Target, the bacterial HicB-like antitoxin of toxin-antitoxin system domain-containing protein (possibly a single domain of it): MSTFAIIVERAEDGGYGAWSPDLPGCVALGDTPEETLQEMRQAIQGHLDVMRERGEPLPSPRTVIATTVDAA

Starting minibinder, 76 residues: SEEEEEKERLRRRLRRLIWALRVLARAQPSPAVDDQLRRAERVLSERPVDKERLEEVVRDASDFVAAASQRRRLAR

The predicted pose of the binder on its target:
């Protein structure tokens, strides 16, 4: 079982997008953070499914911790 | 009007697609993603814009992002 980090960002127009430092080139879009996260889970699974189908080595996620800090 | 409302909805969708294209460009630089960004940014700024042209650019960008992200062949 591998764990992939997901980063969800605000878009300019109130929508959201997600990407992963552990799987570059995999993105998802949504109208809320929760929807975007679900879309990204599905996108990651689909991306990995294609890699398995093609016999490509699966990535080894390297993210251990992702967090935020106040910058005041 | 209804047509202007539709154009604005398409522009909002296109802005989200531009965000996605920029993420892809950073992760996997290519002339293809640059071309998509150029087309999308140009159409986003056009006034007036033909609705059919805006729809086409949104559709092409959407298909490109989906194919790149899920590594699937684009449907035509």
């Amino acid at each position: 079982m591998s764990t992939f980090a997901i980063i969800v960002e605000r878009a300019e127009d109130g929508g959201y997008g997600a990407w992963s430092p552990d799987l570059p080139g995999c993105v998802a879009l949504g109208d809320t953070p929760e929807e975007t996260l679900q879309e990204m889970r599905q996108a990651i699974q689909g991306h990995l499914d294609v890699m398995r189908e093609r016999g490509e080595p699966l990535p080894s996620p390297r993210t251990v911790i992702a967090t935020t800090v106040d910058a005041a | 009007s209804e047509e202007e409302e539709e154009k604005e909805r398409l522009r909002r969708r296109l802005r989200r697609l531009i965000w996605a294209l920029r993420v892809l460009a950073r992760a996997q630089p290519s002339p293809a993603v640059d071309d998509q960004l150029r087309r999308a940014e140009r159409v986003l700024s056009e006034r007036p814009v033909d609705k059919e042209r805006l729809e086409e650019v949104v559709r092409d960008a959407s298909d490109f992002v989906a194919a790149a992200s899920q590594r699937r062949r684009l449907a035509r």

The site spanned strands, loops and a helical stretch of the target. On the binder's first helix, W19 hydrogen-bonded to target E9 and lay against target E9, G17, A18, W19 and L29. Binder R15 and R16 formed salt bridges with target D13 and D31, respectively, while binder V23, L24 and A27 covered target W19, P24, G25 and V27. Binder S69, on the third helix, met target V27 and H47, and the following loop reached target H47, V50, R54 and E56.

All structures and binding effects described here were computed, not measured. Each replacement was made in the best design so far, called the parent sequence.

## Design 1: S69E

S69E replaced a binder serine that hydrogen-bonded to the backbone of target V27 and, through its own backbone, to target H47. For S69E, predicted binding was far lower, and the starting design remained the parent sequence. No reliable bound arrangement emerged, so the new contacts were unknown. A longer, charged side chain probably could not fit so near the target backbone.

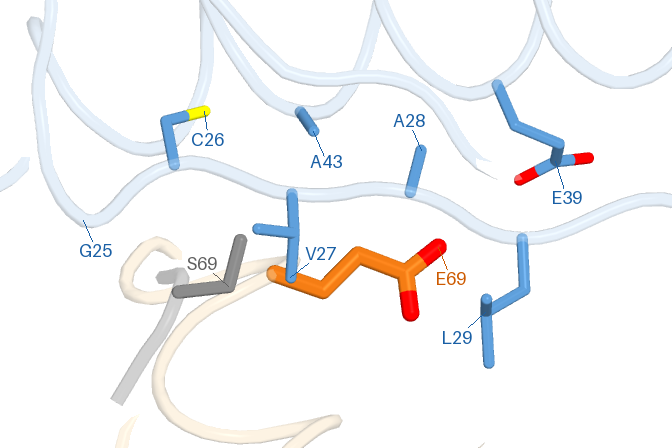
S69E near target V27, E39 and A43, with the old side chain gray, the new one orange and target residues blue. These views use one predicted model apiece and draw its polar contacts as dashes; the text follows the consensus of the predictions, so the two can differ.

## Design 2: R71H

Binder R71, in a loop, rested on target H47 and V50, formed a salt bridge with E56 and made a backbone hydrogen bond to R54. R71H was evaluated, and the prediction was favorable, so it entered the parent sequence. Histidine kept the packing and backbone bond, hydrogen-bonded to target E56 and also reached M51. Removing a positive charge beside target R54 may have helped too.

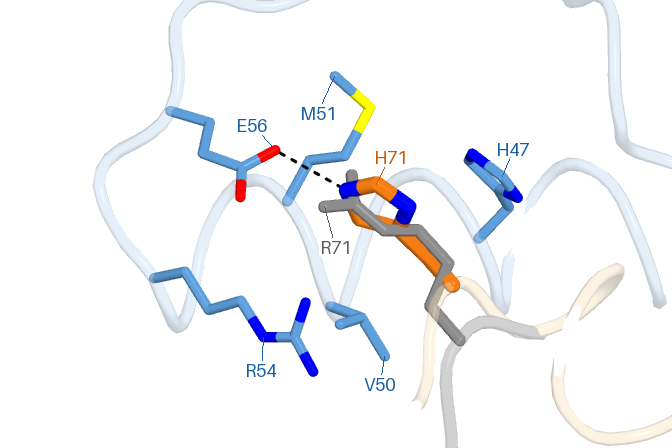
R71H among target H47, V50, M51, R54 and E56.

## Design 3: A27M

A27M lengthened a first-helix alanine that touched target P24. Here the replacement kept predicted binding about steady and was not retained. Methionine added target W19, and binder Q28 met target G25, but the extra packing apparently counted for little.

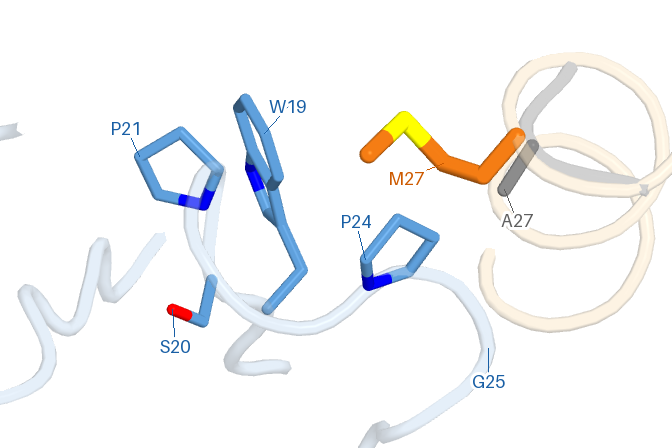
A27M beside target W19, P24 and G25.

## Design 4: R72K

Binder R72, in the loop, leaned on target V50. The R72K variant showed reduced computed binding and was dropped. Lysine left V50 and only grazed target R54. Since both side chains are positive, arginine's reach or broad, flat tip may have made the difference.

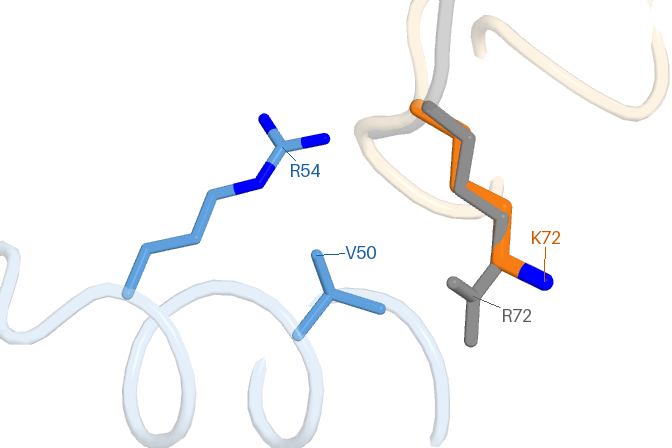
R72K with target V50 and R54.

## Design 5: L24V

L24V shortened a first-helix leucine lying against target G25. With valine in place, the binder was predicted to bind about as before, and leucine stayed. Valine scarcely reached G25, suggesting that this contact contributed little.

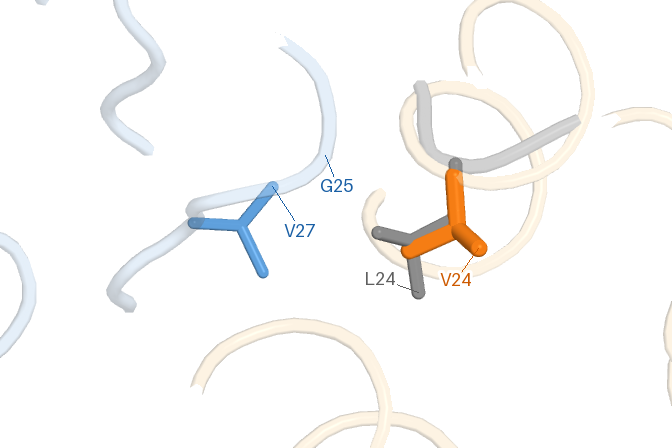
L24V near target G25 and V27.

## Design 6: S69W

S69W put tryptophan in place of the serine bonded to target V27 and H47. The replacement severely compromised predicted affinity and was discarded. The binder could not be placed with confidence, plausibly because the large ring system had no room.

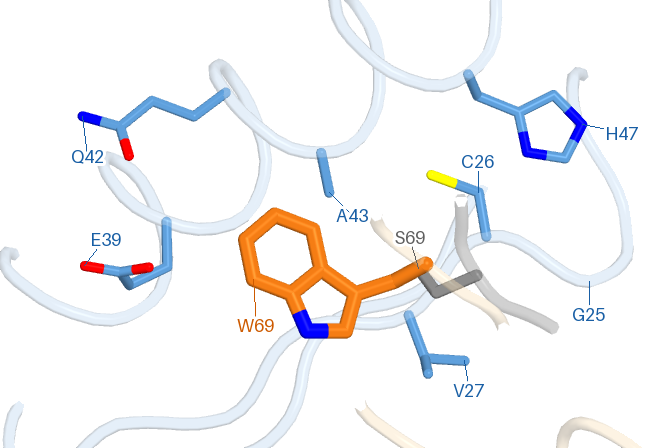
S69W with target C26, V27, A43 and H47.

## Design 7: A20M

A20M enlarged a first-helix alanine that only brushed target V27. For this replacement, modelled binding was much lower, so alanine remained. There was no dependable complex to inspect. A residue with little contact can still matter by being small, and methionine may have held the helix away from the target.

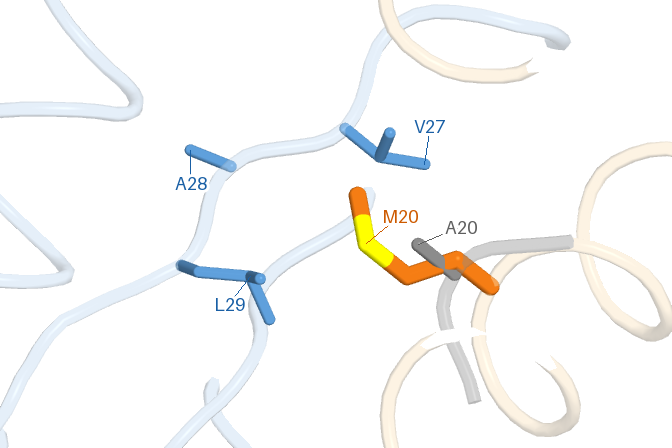
A20M beside target V27, A28 and L29.

## Design 8: H71G

Binder H71 touched target H47, V50 and M51 and hydrogen-bonded to R54 and E56. H71G was assessed, and the computed effect was unfavorable, so histidine stayed. Glycine kept only the backbone bond to target R54, and binder R72 also lost target V50. The missing side chain, perhaps with a looser loop, was the likely cause.

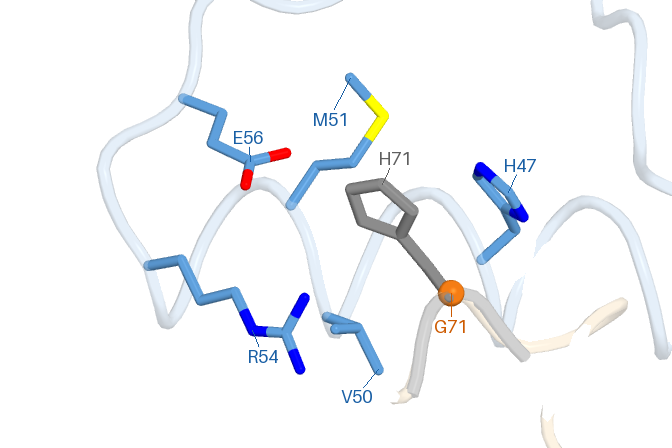
H71G among target H47, V50, M51, R54 and E56.

## Design 9: R72A

R72A trimmed the loop arginine that rested on target V50. Here the replacement lowered predicted binding and was rejected. Alanine made no lasting contact, and binder H71 shifted from target H47, V50 and M51 to A43. In this parent sequence, arginine may have helped seat its neighbor.

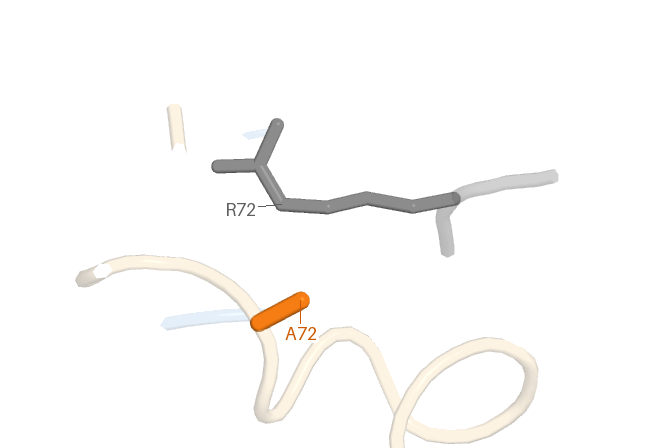
R72A, with the old binder overlaid on the new pose and no target residues drawn.

## Design 10: S69V

S69V removed the serine hydroxyl that bonded to the backbone of target V27. The variant showed reduced binding in the prediction and was not kept. Valine lay against target V27 and A43 and retained the backbone bond to H47, while binder R72 lost target V50. The new packing probably did not repay the missing hydrogen bond.

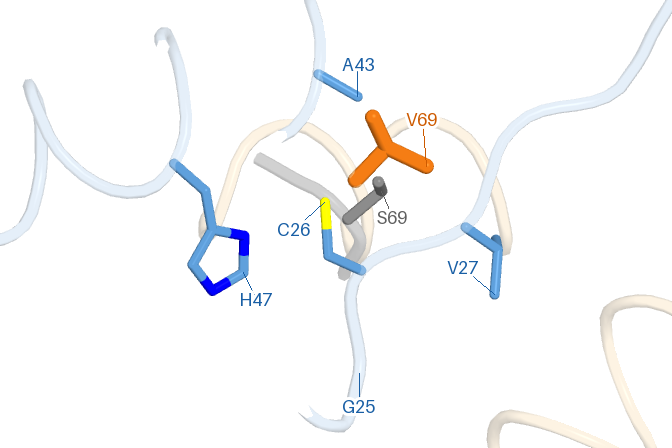
S69V near target V27, A43 and H47.

## Design 11: S69T

S69T added a methyl group to the same serine, the partner of target V27 and H47. With threonine in place, the binder was predicted to bind more tightly, and S69T joined R71H in the parent sequence.

Threonine kept both hydrogen bonds, touched target C26 and A43, and gained a backbone-to-backbone bond with G25. Binder H71 also settled against target E56, although binder R72 left target V50. Threonine and valine have nearly the same shape, so their contrast pointed to the hydroxyl as the group worth preserving.

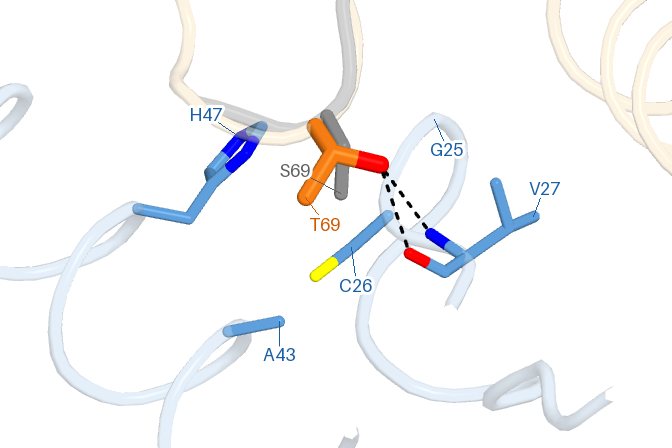
S69T with target G25, C26, V27, A43 and H47.

## Design 12: H71G

H71G was tried again, now that the histidine lay against target E56 as well as H47, V50 and M51. The replacement greatly compromised computed affinity and was discarded. Glycine held only the backbone bond to target R54, and binder T69 lost target C26. Histidine may therefore have supported the threonine's fit besides making its own contacts.

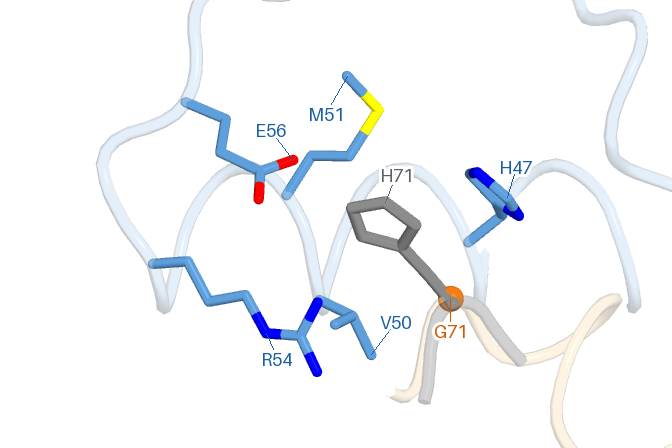
H71G beside target H47, V50, M51, R54 and E56.

## Design 13: R15N

Binder R15, on the first helix, formed a salt bridge with target D13. For R15N, predicted binding was roughly steady, and arginine stayed. Asparagine touched D13 and hydrogen-bonded to it, so a neutral polar partner seemed sufficient.

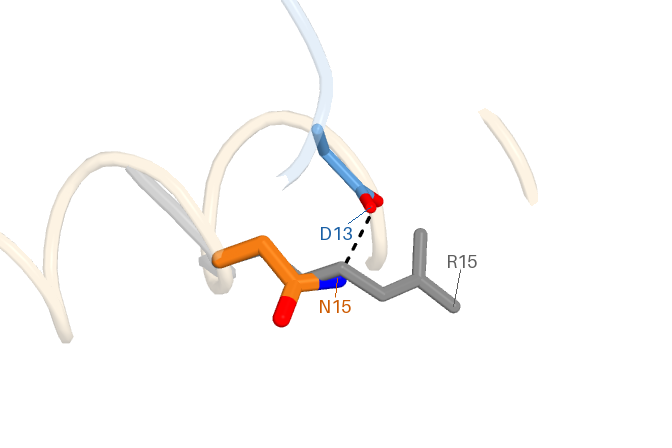
R15N next to target D13.

## Design 14: V23F

Binder V23, on the first helix, sat against target W19 and V27. V23F was evaluated, and the prediction was strongly unfavorable, so valine remained. Phenylalanine touched the same residues, but binder T69 and H71 lost their packing with target C26 and E56, respectively. The bulky ring may have shifted the binder enough to disturb those contacts.

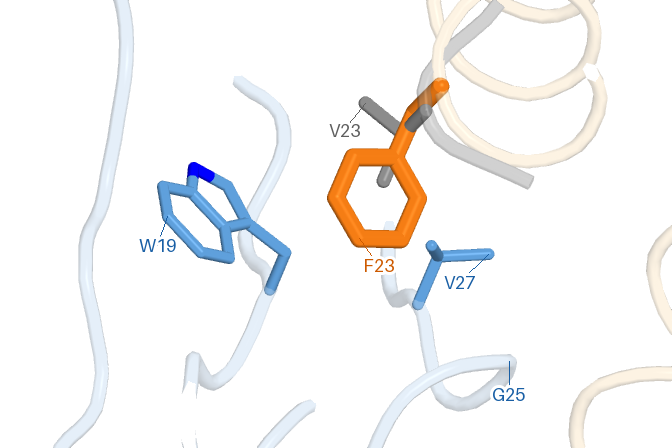
V23F with target W19, G25 and V27.

## Design 15: A27L

A27L enlarged the alanine that touched target P24. Here leucine kept modelled binding about level and was not carried forward. Like methionine, it added target W19, again suggesting that more hydrophobic surface offered little at this position.

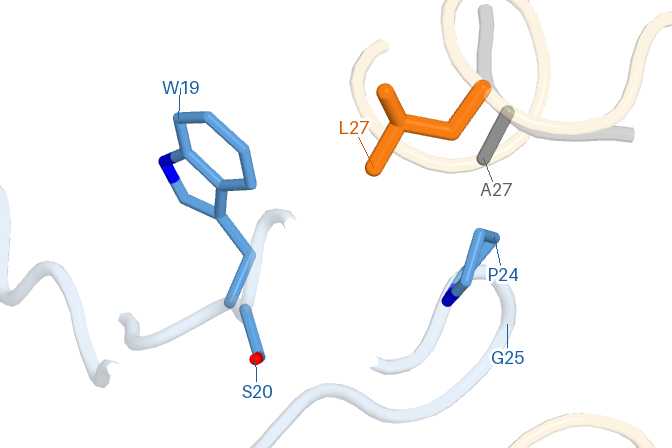
A27L near target W19 and P24.

## Design 16: A27Q

A27Q put an amide side chain in place of the same alanine beside target P24. The variant showed improved predicted binding and became the parent sequence. Glutamine kept P24 and hydrogen-bonded to the backbones of target S20 and G25. Neither methionine nor leucine had made these bonds, so satisfying the loop's polar backbone was the likely benefit.

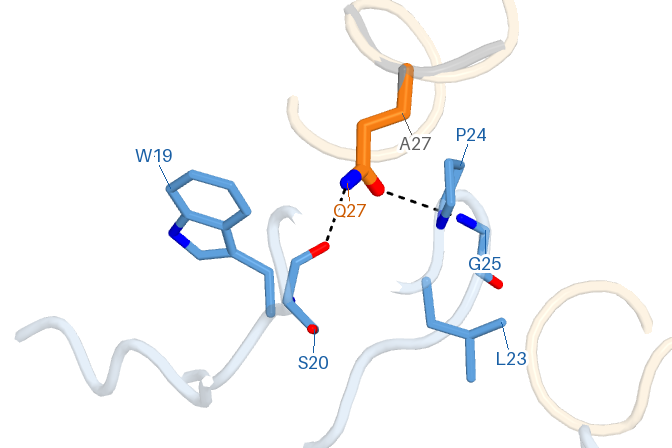
A27Q with target S20, P24 and G25.

## Design 17: A68V

A68V changed a third-helix alanine in faint contact with target G25 and H47. With valine there, the binder was expected to bind much as before, and alanine stayed. Valine rested on target G25, binder L24 reached target V27, and binder R72 no longer lay near the like-charged target R54. Binder T69, however, lost its backbone bond to target G25, so gains and losses may have cancelled.

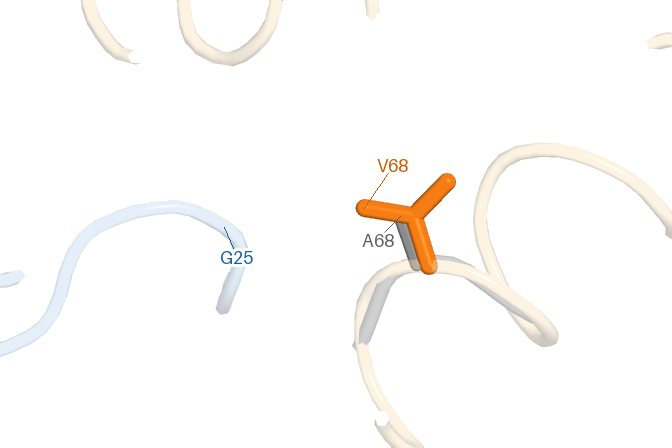
A68V next to target G25.

## Design 18: T69L

Binder T69 touched target C26 and hydrogen-bonded to G25, V27 and H47. The T69L replacement sharply compromised predicted affinity and was rejected. Leucine lay against target C26 and V27 but kept only the bond to H47.

The first helix's contacts changed too: binder R16 took over target D13 from binder R15, and binder W19 traded packing with target E9 for V27. Losing the hydroxyl while adding bulk probably disturbed the wider fit.

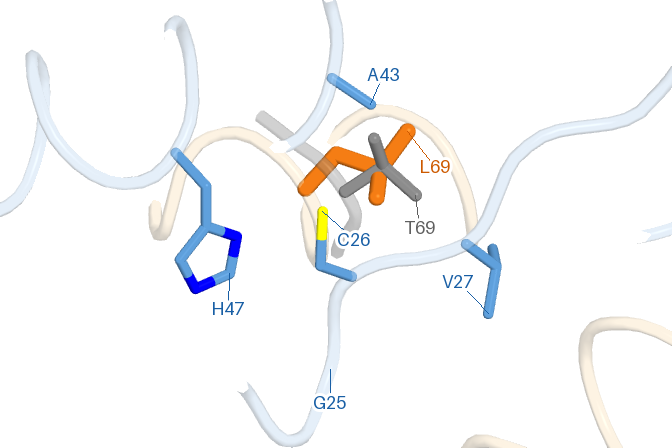
T69L among target G25, C26, V27 and H47.

## Design 19: Q28T

Binder Q28, in the loop after the first helix, touched target P24. The Q28T variant showed essentially unchanged computed binding and was not retained. Threonine also touched P24, suggesting that this contact did not need glutamine's length.

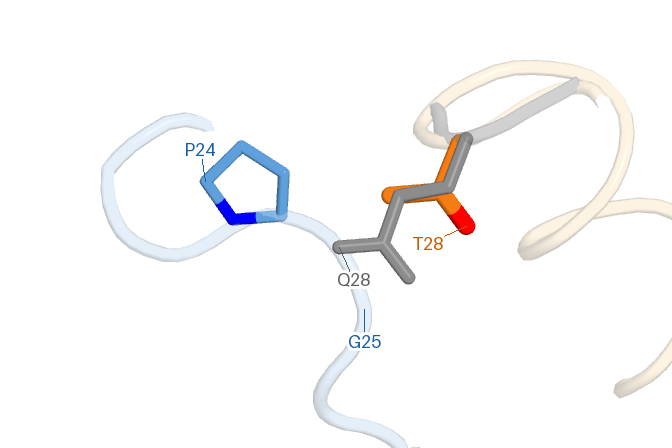
Q28T beside target P24 and G25.

## What the target wants

Design 16 was the best overall. It carried R71H, S69T and A27Q and was predicted to bind far better than the start, with a confidently modelled interface.

Its sequence: SEEEEEKERLRRRLRRLIWALRVLARQQPSPAVDDQLRRAERVLSERPVDKERLEEVVRDASDFVAAATQHRRLAR

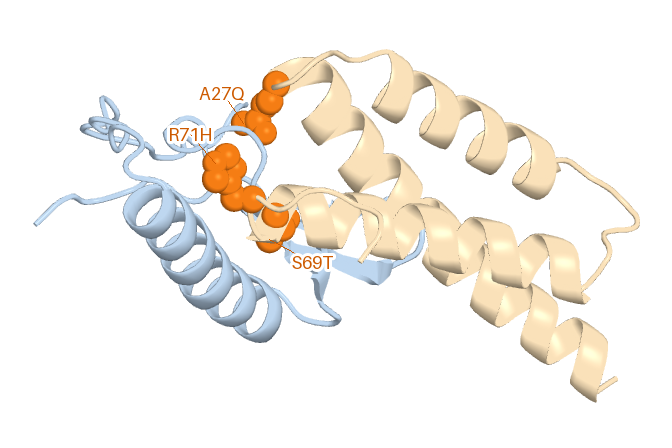
The whole final complex, with the target pale blue, the binder pale orange and the side chains from A27Q, S69T and R71H as orange spheres.

The predictions favored hydrogen bonds to the target backbone from side chains of the appropriate size. At binder position 69, that meant a small hydroxyl-bearing residue facing target V27, preferably threonine. At position 27, it meant glutamine reaching target S20 and G25, where larger hydrophobic residues brought no gain. At position 71, histidine suited the patch around target H47, V50, M51 and E56 better than arginine did.

Binder W19 and R16 stayed at the interface but were never replaced, so their importance went untested. Binder positions 15, 24, 28 and 68 each tolerated the one alternative tried. Arginine was preferred to lysine or alanine at position 72, though both comparisons preceded S69T and the loss of that arginine's contact with target V50.

The predictions argued against bulk at binder positions 20 and 23, glycine at 71, and glutamate, tryptophan, valine or leucine at 69.